Remodelling a nanobody against a RelE/ParE family toxin

The surface in question was formed by two helices and a short strand near the N-terminus of a type II toxin-antitoxin system RelE/ParE family toxin from Chitinophagaceae. It offered a mixture of hydrophobic side chains and carboxylates, and the binder was a nanobody of 125 residues. Every structure and change in binding described here is a computational prediction, not an experimental observation.

The target sequence, possibly one domain of the protein, was: MGKRKVTILDTAVEAVAKVSLFIEGKGLPETAKRFVDEVFLFFDKLSDERLVHRACQHTPWKKLTYRCATFRKKYTVAYLEHSTEIVICEFVPTKLLV

The starting nanobody was: QVQLQESGGGLVQAGGSLRLSCAASGRISDNLAIGWFRQAPGKEREFVAAISWSGGSTKYVDSVKGRFTISRDNSKNTVYLEMNSLKPEDTAVYYCGANYVFSPKVRNPALYFYWGQGTQVTVSS

Predicted starting complex, target first:
Amino acid sequence: MGKRKVTILDTAVEAVAKVSLFIEGKGLPETAKRFVDEVFLFFDKLSDERLVHRACQHTPWKKLTYRCATFRKKYTVAYLEHSTEIVICEFVPTKLLV
Amino acid sequence: QVQLQESGGGLVQAGGSLRLSCAASGRISDNLAIGWFRQAPGKEREFVAAISWSGGSTKYVDSVKGRFTISRDNSKNTVYLEMNSLKPEDTAVYYCGANYVFSPKVRNPALYFYWGQGTQVTVSS
């Protein structure tokens, strides 16, 4: 069973960069590097064809047919699921989704 | 989880040529973009050129167009910067960086999460 291609939009990359810079600004550069590594590994794992992808509960994303997954119970990844690819669209703190 | 190592810098006379290499290791995805940046003493790191890992898309800063060529060899996981017609103003430490997307913002160093150690290029008159 193969993996689908993972495409990552600028919006998601920028969001990850903002969190990484925040961690680094707290004097934690190795933690920031580890965070980035783990986030992008998580994005890659969303390409697993055995994964059950759930619809987002956040209304604007629901209307866009996005799927949602939670990273470390703190961040929500919003993405599009296609037969041959996964498109990572957003990366936001989960608490900001009302 | 991407490690980058630059090589190929040195001293060259104006008008000469050098080829820089950026060897990548670790988990390399099709989304990766490799960018070359350079930094002269007392100046900010500036964009030089970038290439997409999977699609062959490239972007150059205007001052190097026609003189520099970025390319990749996936069998060696290596990106090259071929520098011709070198000028003294090309003198800098050259860094390669990795970004997870090739986009109009590929020239923005803040979006690069992995960097090499740098290689010095010195162009004498």

Numbering is sequential along each chain and follows no antibody scheme. On the target, the strand contributed V6, T7 and I8, one helix D10, V13, E14, V16, A17 and L21, and the other V36, D37, F40, L41 and D44. All substitutions were made in the binder, and each mutant was built on and compared with the incumbent, the best design up to that point. The starting nanobody, the first incumbent, could not be placed reliably on the target.

The L111M and Y114I mutant, altered in CDR3, looked like a worse binder than the incumbent in the prediction. Methionine made one hydrophobic side chain more flexible, and isoleucine removed an aromatic ring and its hydroxyl. Neither design had a trustworthy pose, so no contact could explain the decline.

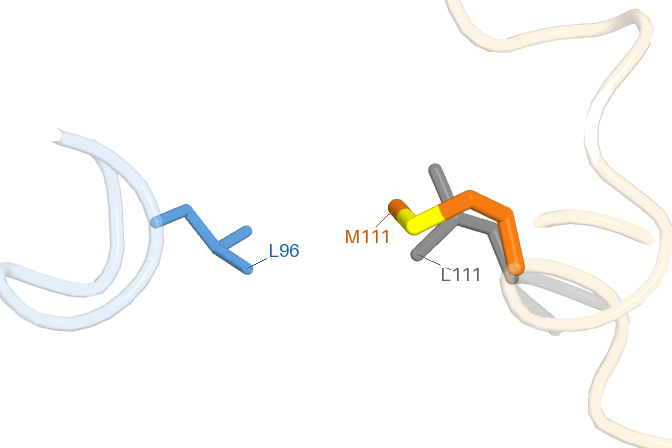
L111M near target L96, with the old binder laid onto the new pose; in the close-ups the old side chain is gray, the new one orange and target residues blue. The close-ups each come from a single predicted structure, whose polar contacts are dashed; only those that persist from model to model count as bonds in the text.

With R27D in CDR1 and V101I in CDR3, the binder was predicted to hold the target less firmly. The first substitution reversed a charge, while the second lengthened a branched side chain by one carbon. The complex remained ill defined, and their effects could not be separated.

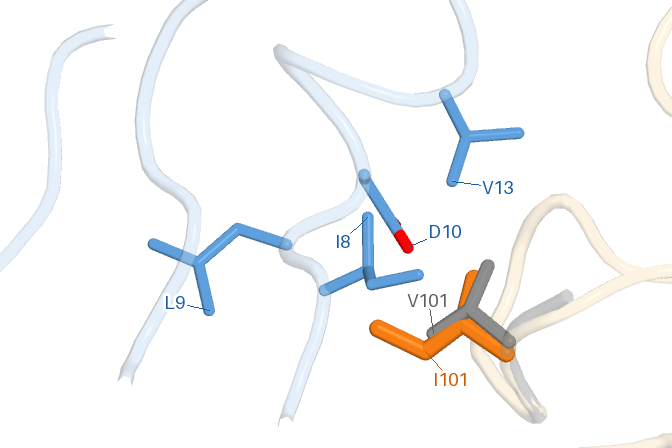
V101I with target I8, L9, D10 and V13.

The CDR3 combination of S103T, F113L and Y114F was computed to be unfavorable. It added a methyl group at 103, exchanged a ring for an aliphatic side chain at 113 and removed the hydroxyl at 114. These were fairly conservative changes, and without a dependable pose their cost had no structural explanation.

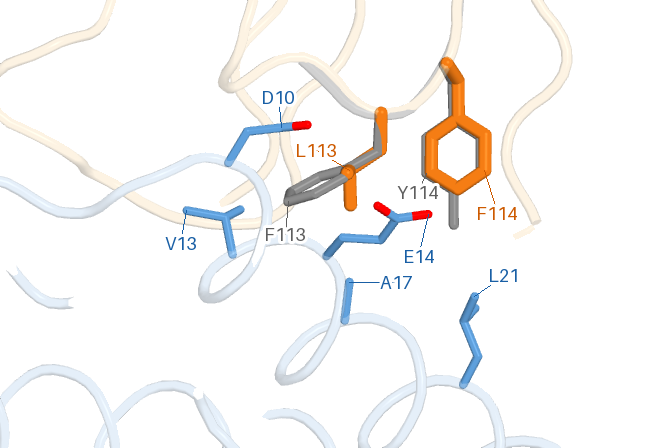
F113L and Y114F with target D10, V13, E14, A17 and L21, the old binder laid onto the new pose.

With N31K, the modelled hold on the target loosened. A short, neutral amide in CDR1 became a long, positively charged side chain. The loss belonged to this substitution alone, although neither residue could be assigned a partner on the target.

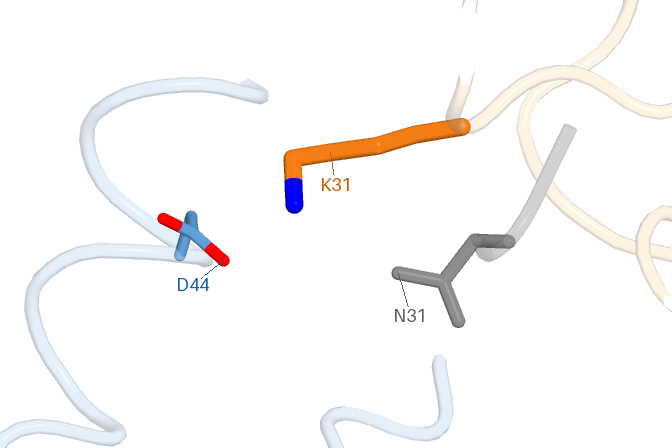
N31K near target D44, with the old binder laid onto the new pose.

V101G with L111P produced looser predicted binding than the incumbent. Glycine frees the backbone and proline restricts it, so the pair might have reshaped CDR3 as well as removing hydrophobic bulk. The placement was again too uncertain to tell.

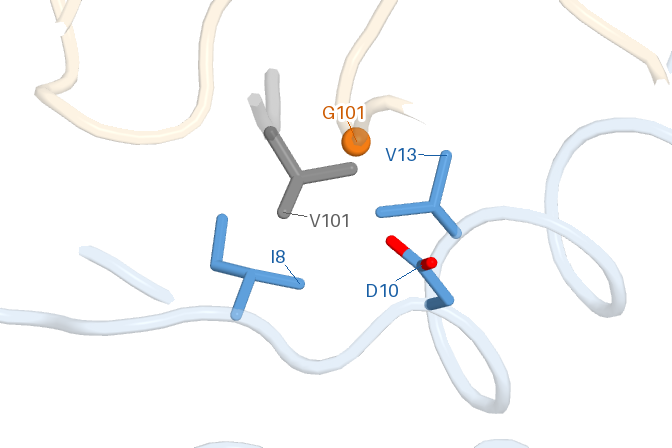
V101G with target I8, D10 and V13.

The mutant carrying N31V, A110V and F113Y also looked like a worse binder in the model. It lost the CDR1 amide and gained bulk at 110 and a hydroxyl at 113 in CDR3. No credible interface emerged, and the starting sequence stayed the incumbent.

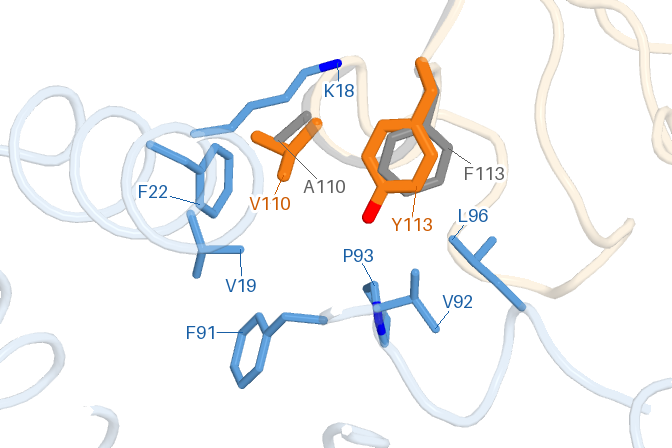
F113Y and A110V with target K18, F22, F91, P93 and neighbours, the old binder laid onto the new pose.

With F113L alone, the binder was expected to hold the target less firmly. Leucine kept the position hydrophobic but gave up the broad, flat face of phenylalanine. That suggested a preference for the ring, though there were no reliable contacts to show why.

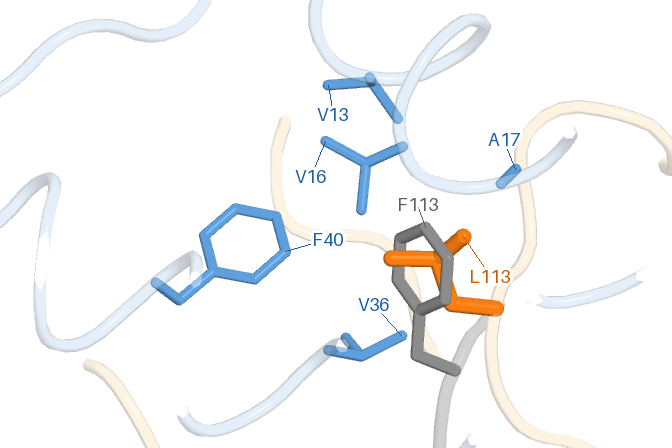
F113L with target V13, V16, A17, V36 and F40.

F102K, P104G and A110E, all in CDR3, were together predicted to be favorable, and this mutant became the incumbent. The nanobody now took up a well-defined position. Its K102 made a backbone hydrogen bond to target D10, its E110 rested against target L21, presumably through the aliphatic part of the side chain, and G104 had no persistent partner. Lysine may have suited the acidic surroundings better than phenylalanine, and exchanging proline for glycine may have let the loop settle, but no substitution could be credited individually.

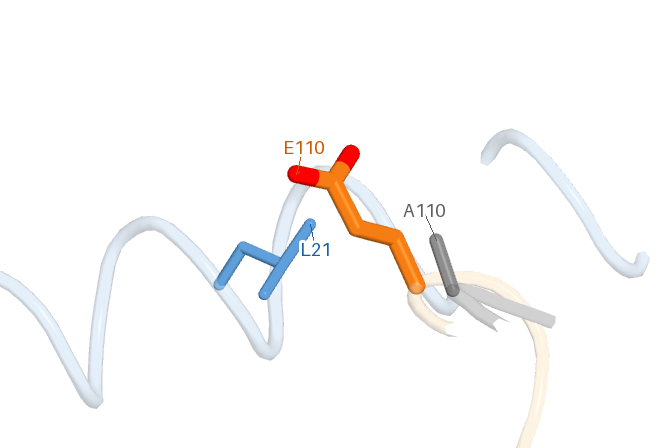
A110E with target L21.

With S103G, the predicted hold was essentially unchanged, and the substitution was not kept. Binder S103 had been hydrogen bonded to target D10 through both its backbone and its side chain, whereas glycine made no lasting contact. Elsewhere, binder N31 gained a hydrogen bond to the backbone of target I8, and binder Y100 came against target V13. Those gains plausibly offset the loss.

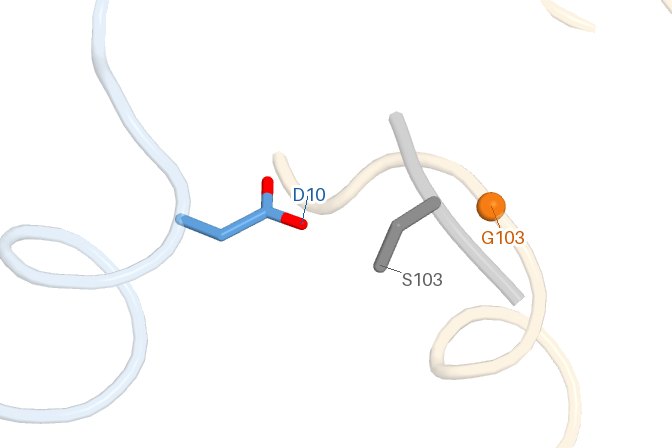
S103G with target D10.

Y100H produced looser computed binding than the incumbent. The tyrosine in CDR3 had lain against target F40, and with histidine the complex could no longer be modelled with confidence. The smaller, more polar ring was probably a poor partner for that phenylalanine.

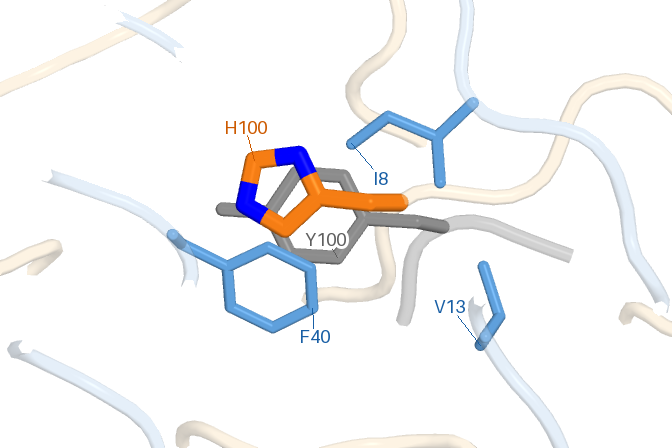
Y100H with target I8, V13 and F40.

The P109Q mutant looked like a better binder in the prediction and replaced the incumbent. Neither proline nor glutamine at this CDR3 position touched the target consistently, but binder Y100 gained a contact with target V13. The benefit was therefore likely indirect, perhaps because releasing the proline's backbone constraint let the loop seat its tyrosine better.

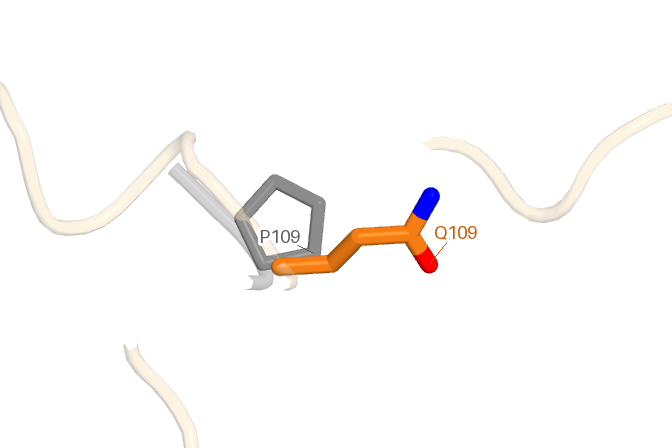
P109Q, with no target residue close enough to be drawn.

With F113V and Y114S, the binder was predicted to hold the target far less firmly, and the pose became unreliable. In the incumbent, F113 had nestled among target V13, V16, A17, V36 and F40, spanning both helices, while Y114 had hydrogen bonded to target D37. Valine was probably too small to fill that hydrophobic patch, and serine too short to carry its hydroxyl as far as the aspartate. The blame could not be divided, although the earlier setback with F113L also pointed to a need for the ring.

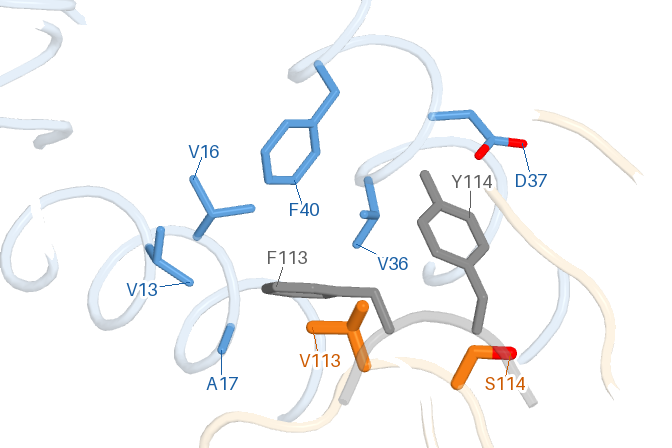
F113V and Y114S with target V13, V16, A17, V36, D37 and F40.

K102T with E110K was unfavorable in the model. Threonine preserved the backbone hydrogen bond to target D10 but lacked the bond that K102 by then made to the backbone of target I8, and binder N31 also lost its packing against I8. At 110, lysine leaned on target L21 as glutamate had. The visible damage thus lay along the strand, suggesting that the reach of K102 mattered, though the charge reversal at 110 could also have contributed.

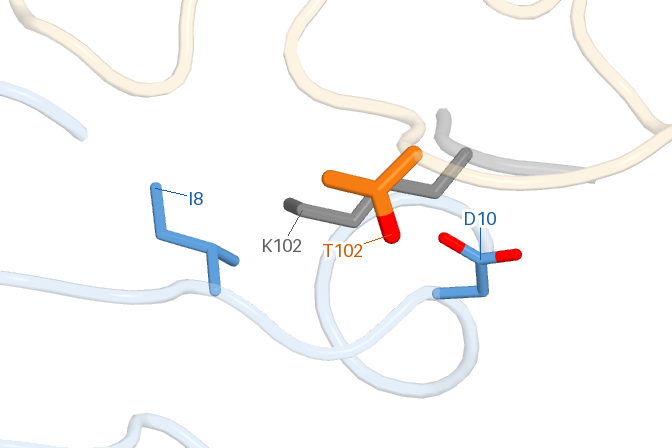
K102T with target I8 and D10.

With N99T and S103G, the predicted hold tightened greatly, and the mutant took over as incumbent. Position 99, in CDR3, made no sustained contact as either asparagine or threonine. Glycine again gave up the serine's hydrogen bonds to target D10, but this time binder V101 and K105 closed against that aspartate. S103G alone had been neutral before P109Q was present, so the gain could have come from N99T or from the substitutions acting in concert. A rearrangement of the loop around D10 seemed the likeliest explanation.

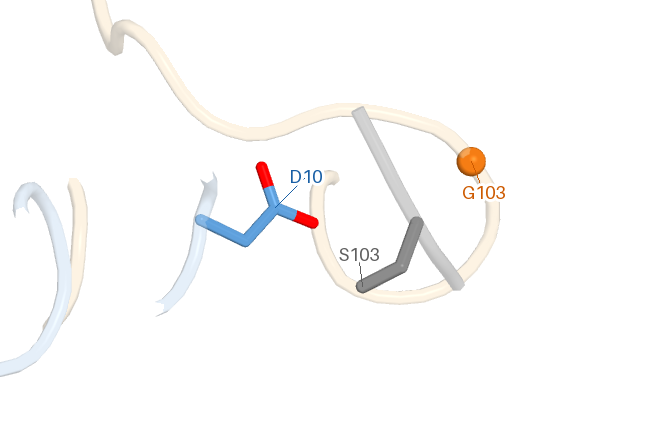
S103G with target D10.

G55D, in CDR2, produced predicted binding about equivalent to the incumbent's and was not carried forward. Neither glycine nor aspartate engaged the target, which probably explained why the added charge was tolerated. Binder Y100 picked up a contact with target I8, to no evident benefit.

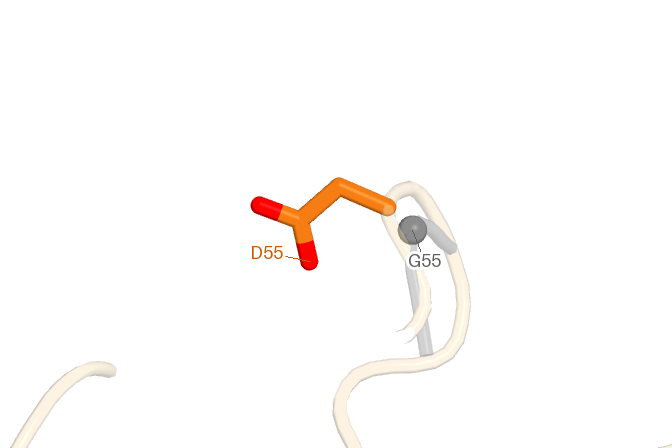
G55D, with no target residue near enough to be shown.

The R27E, N31V and V101F mutant looked like a far worse binder in the prediction, and its placement on the target became uncertain. Binder R27 had lain against target L41 and formed a salt bridge with D44, where glutamate would be expected to meet repulsion. Binder N31 had touched target I8 and hydrogen bonded to the backbone of V6 and I8, bonds that a valine side chain cannot make. Binder V101 had fitted against target D10 and V13, where phenylalanine may have been too bulky. Any of these could have done the damage.

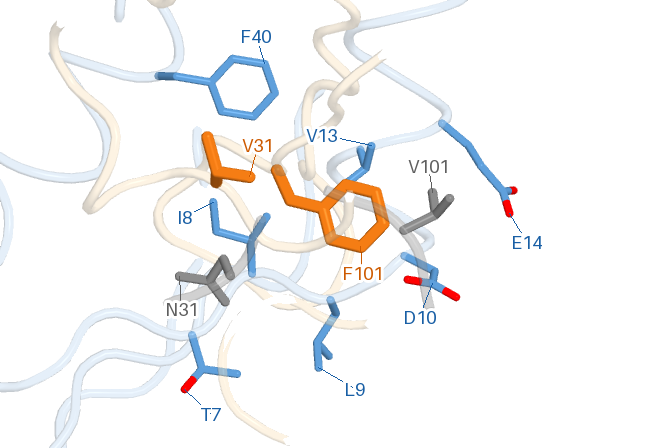
V101F and N31V with target T7, I8, D10, V13, F40 and neighbours, the mutant laid onto the earlier design's pose.

The best design overall was the mutant that introduced N99T and S103G, which also inherited F102K, P104G, A110E and P109Q. It had a confidently modelled interface and was predicted to bind far better than the starting nanobody.

Its sequence was: QVQLQESGGGLVQAGGSLRLSCAASGRISDNLAIGWFRQAPGKEREFVAAISWSGGSTKYVDSVKGRFTISRDNSKNTVYLEMNSLKPEDTAVYYCGATYVKGGKVRNQELYFYWGQGTQVTVSS

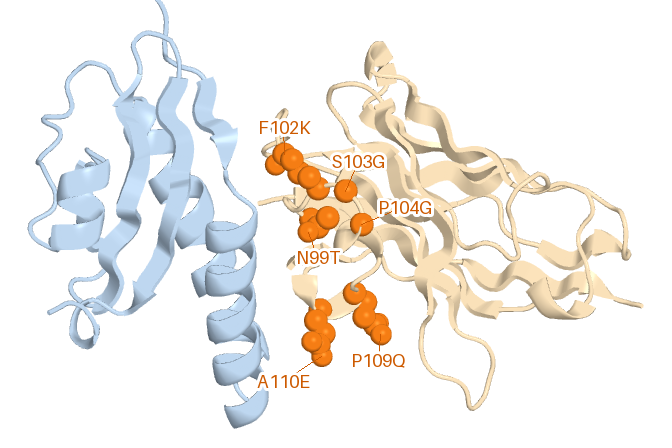
The whole final complex, with the target pale blue, the binder pale orange and the side chains that differ from the start as orange spheres.

For this target, the predictions favored aromatic side chains over the hydrophobic face of the helices, with binder F113 between them and Y100 against target V13 and F40. Around that centre they favored polar groups of suitable reach: binder Y114 to target D37, R27 to D44, and N31 and K102 to the backbone of the strand. Binder K105 formed a salt bridge with target E14 and, like the compact V101, lay against D10. Binder L111 against target E14, E110 against L21 and framework Q1 against D37 completed the rim, although their individual worth was not established.

The predictions also favored a CDR3 without the prolines at 104 and 109 and with T99 and G103, probably for the sake of loop shape, though only P109Q improved the design as a single substitution. They argued against smaller or more polar residues at 100 and 113 and, on the evidence of combined substitutions, against shortening 102 or 114, losing the amide at 31, enlarging 101 or placing an acid at 27, opposite target D44.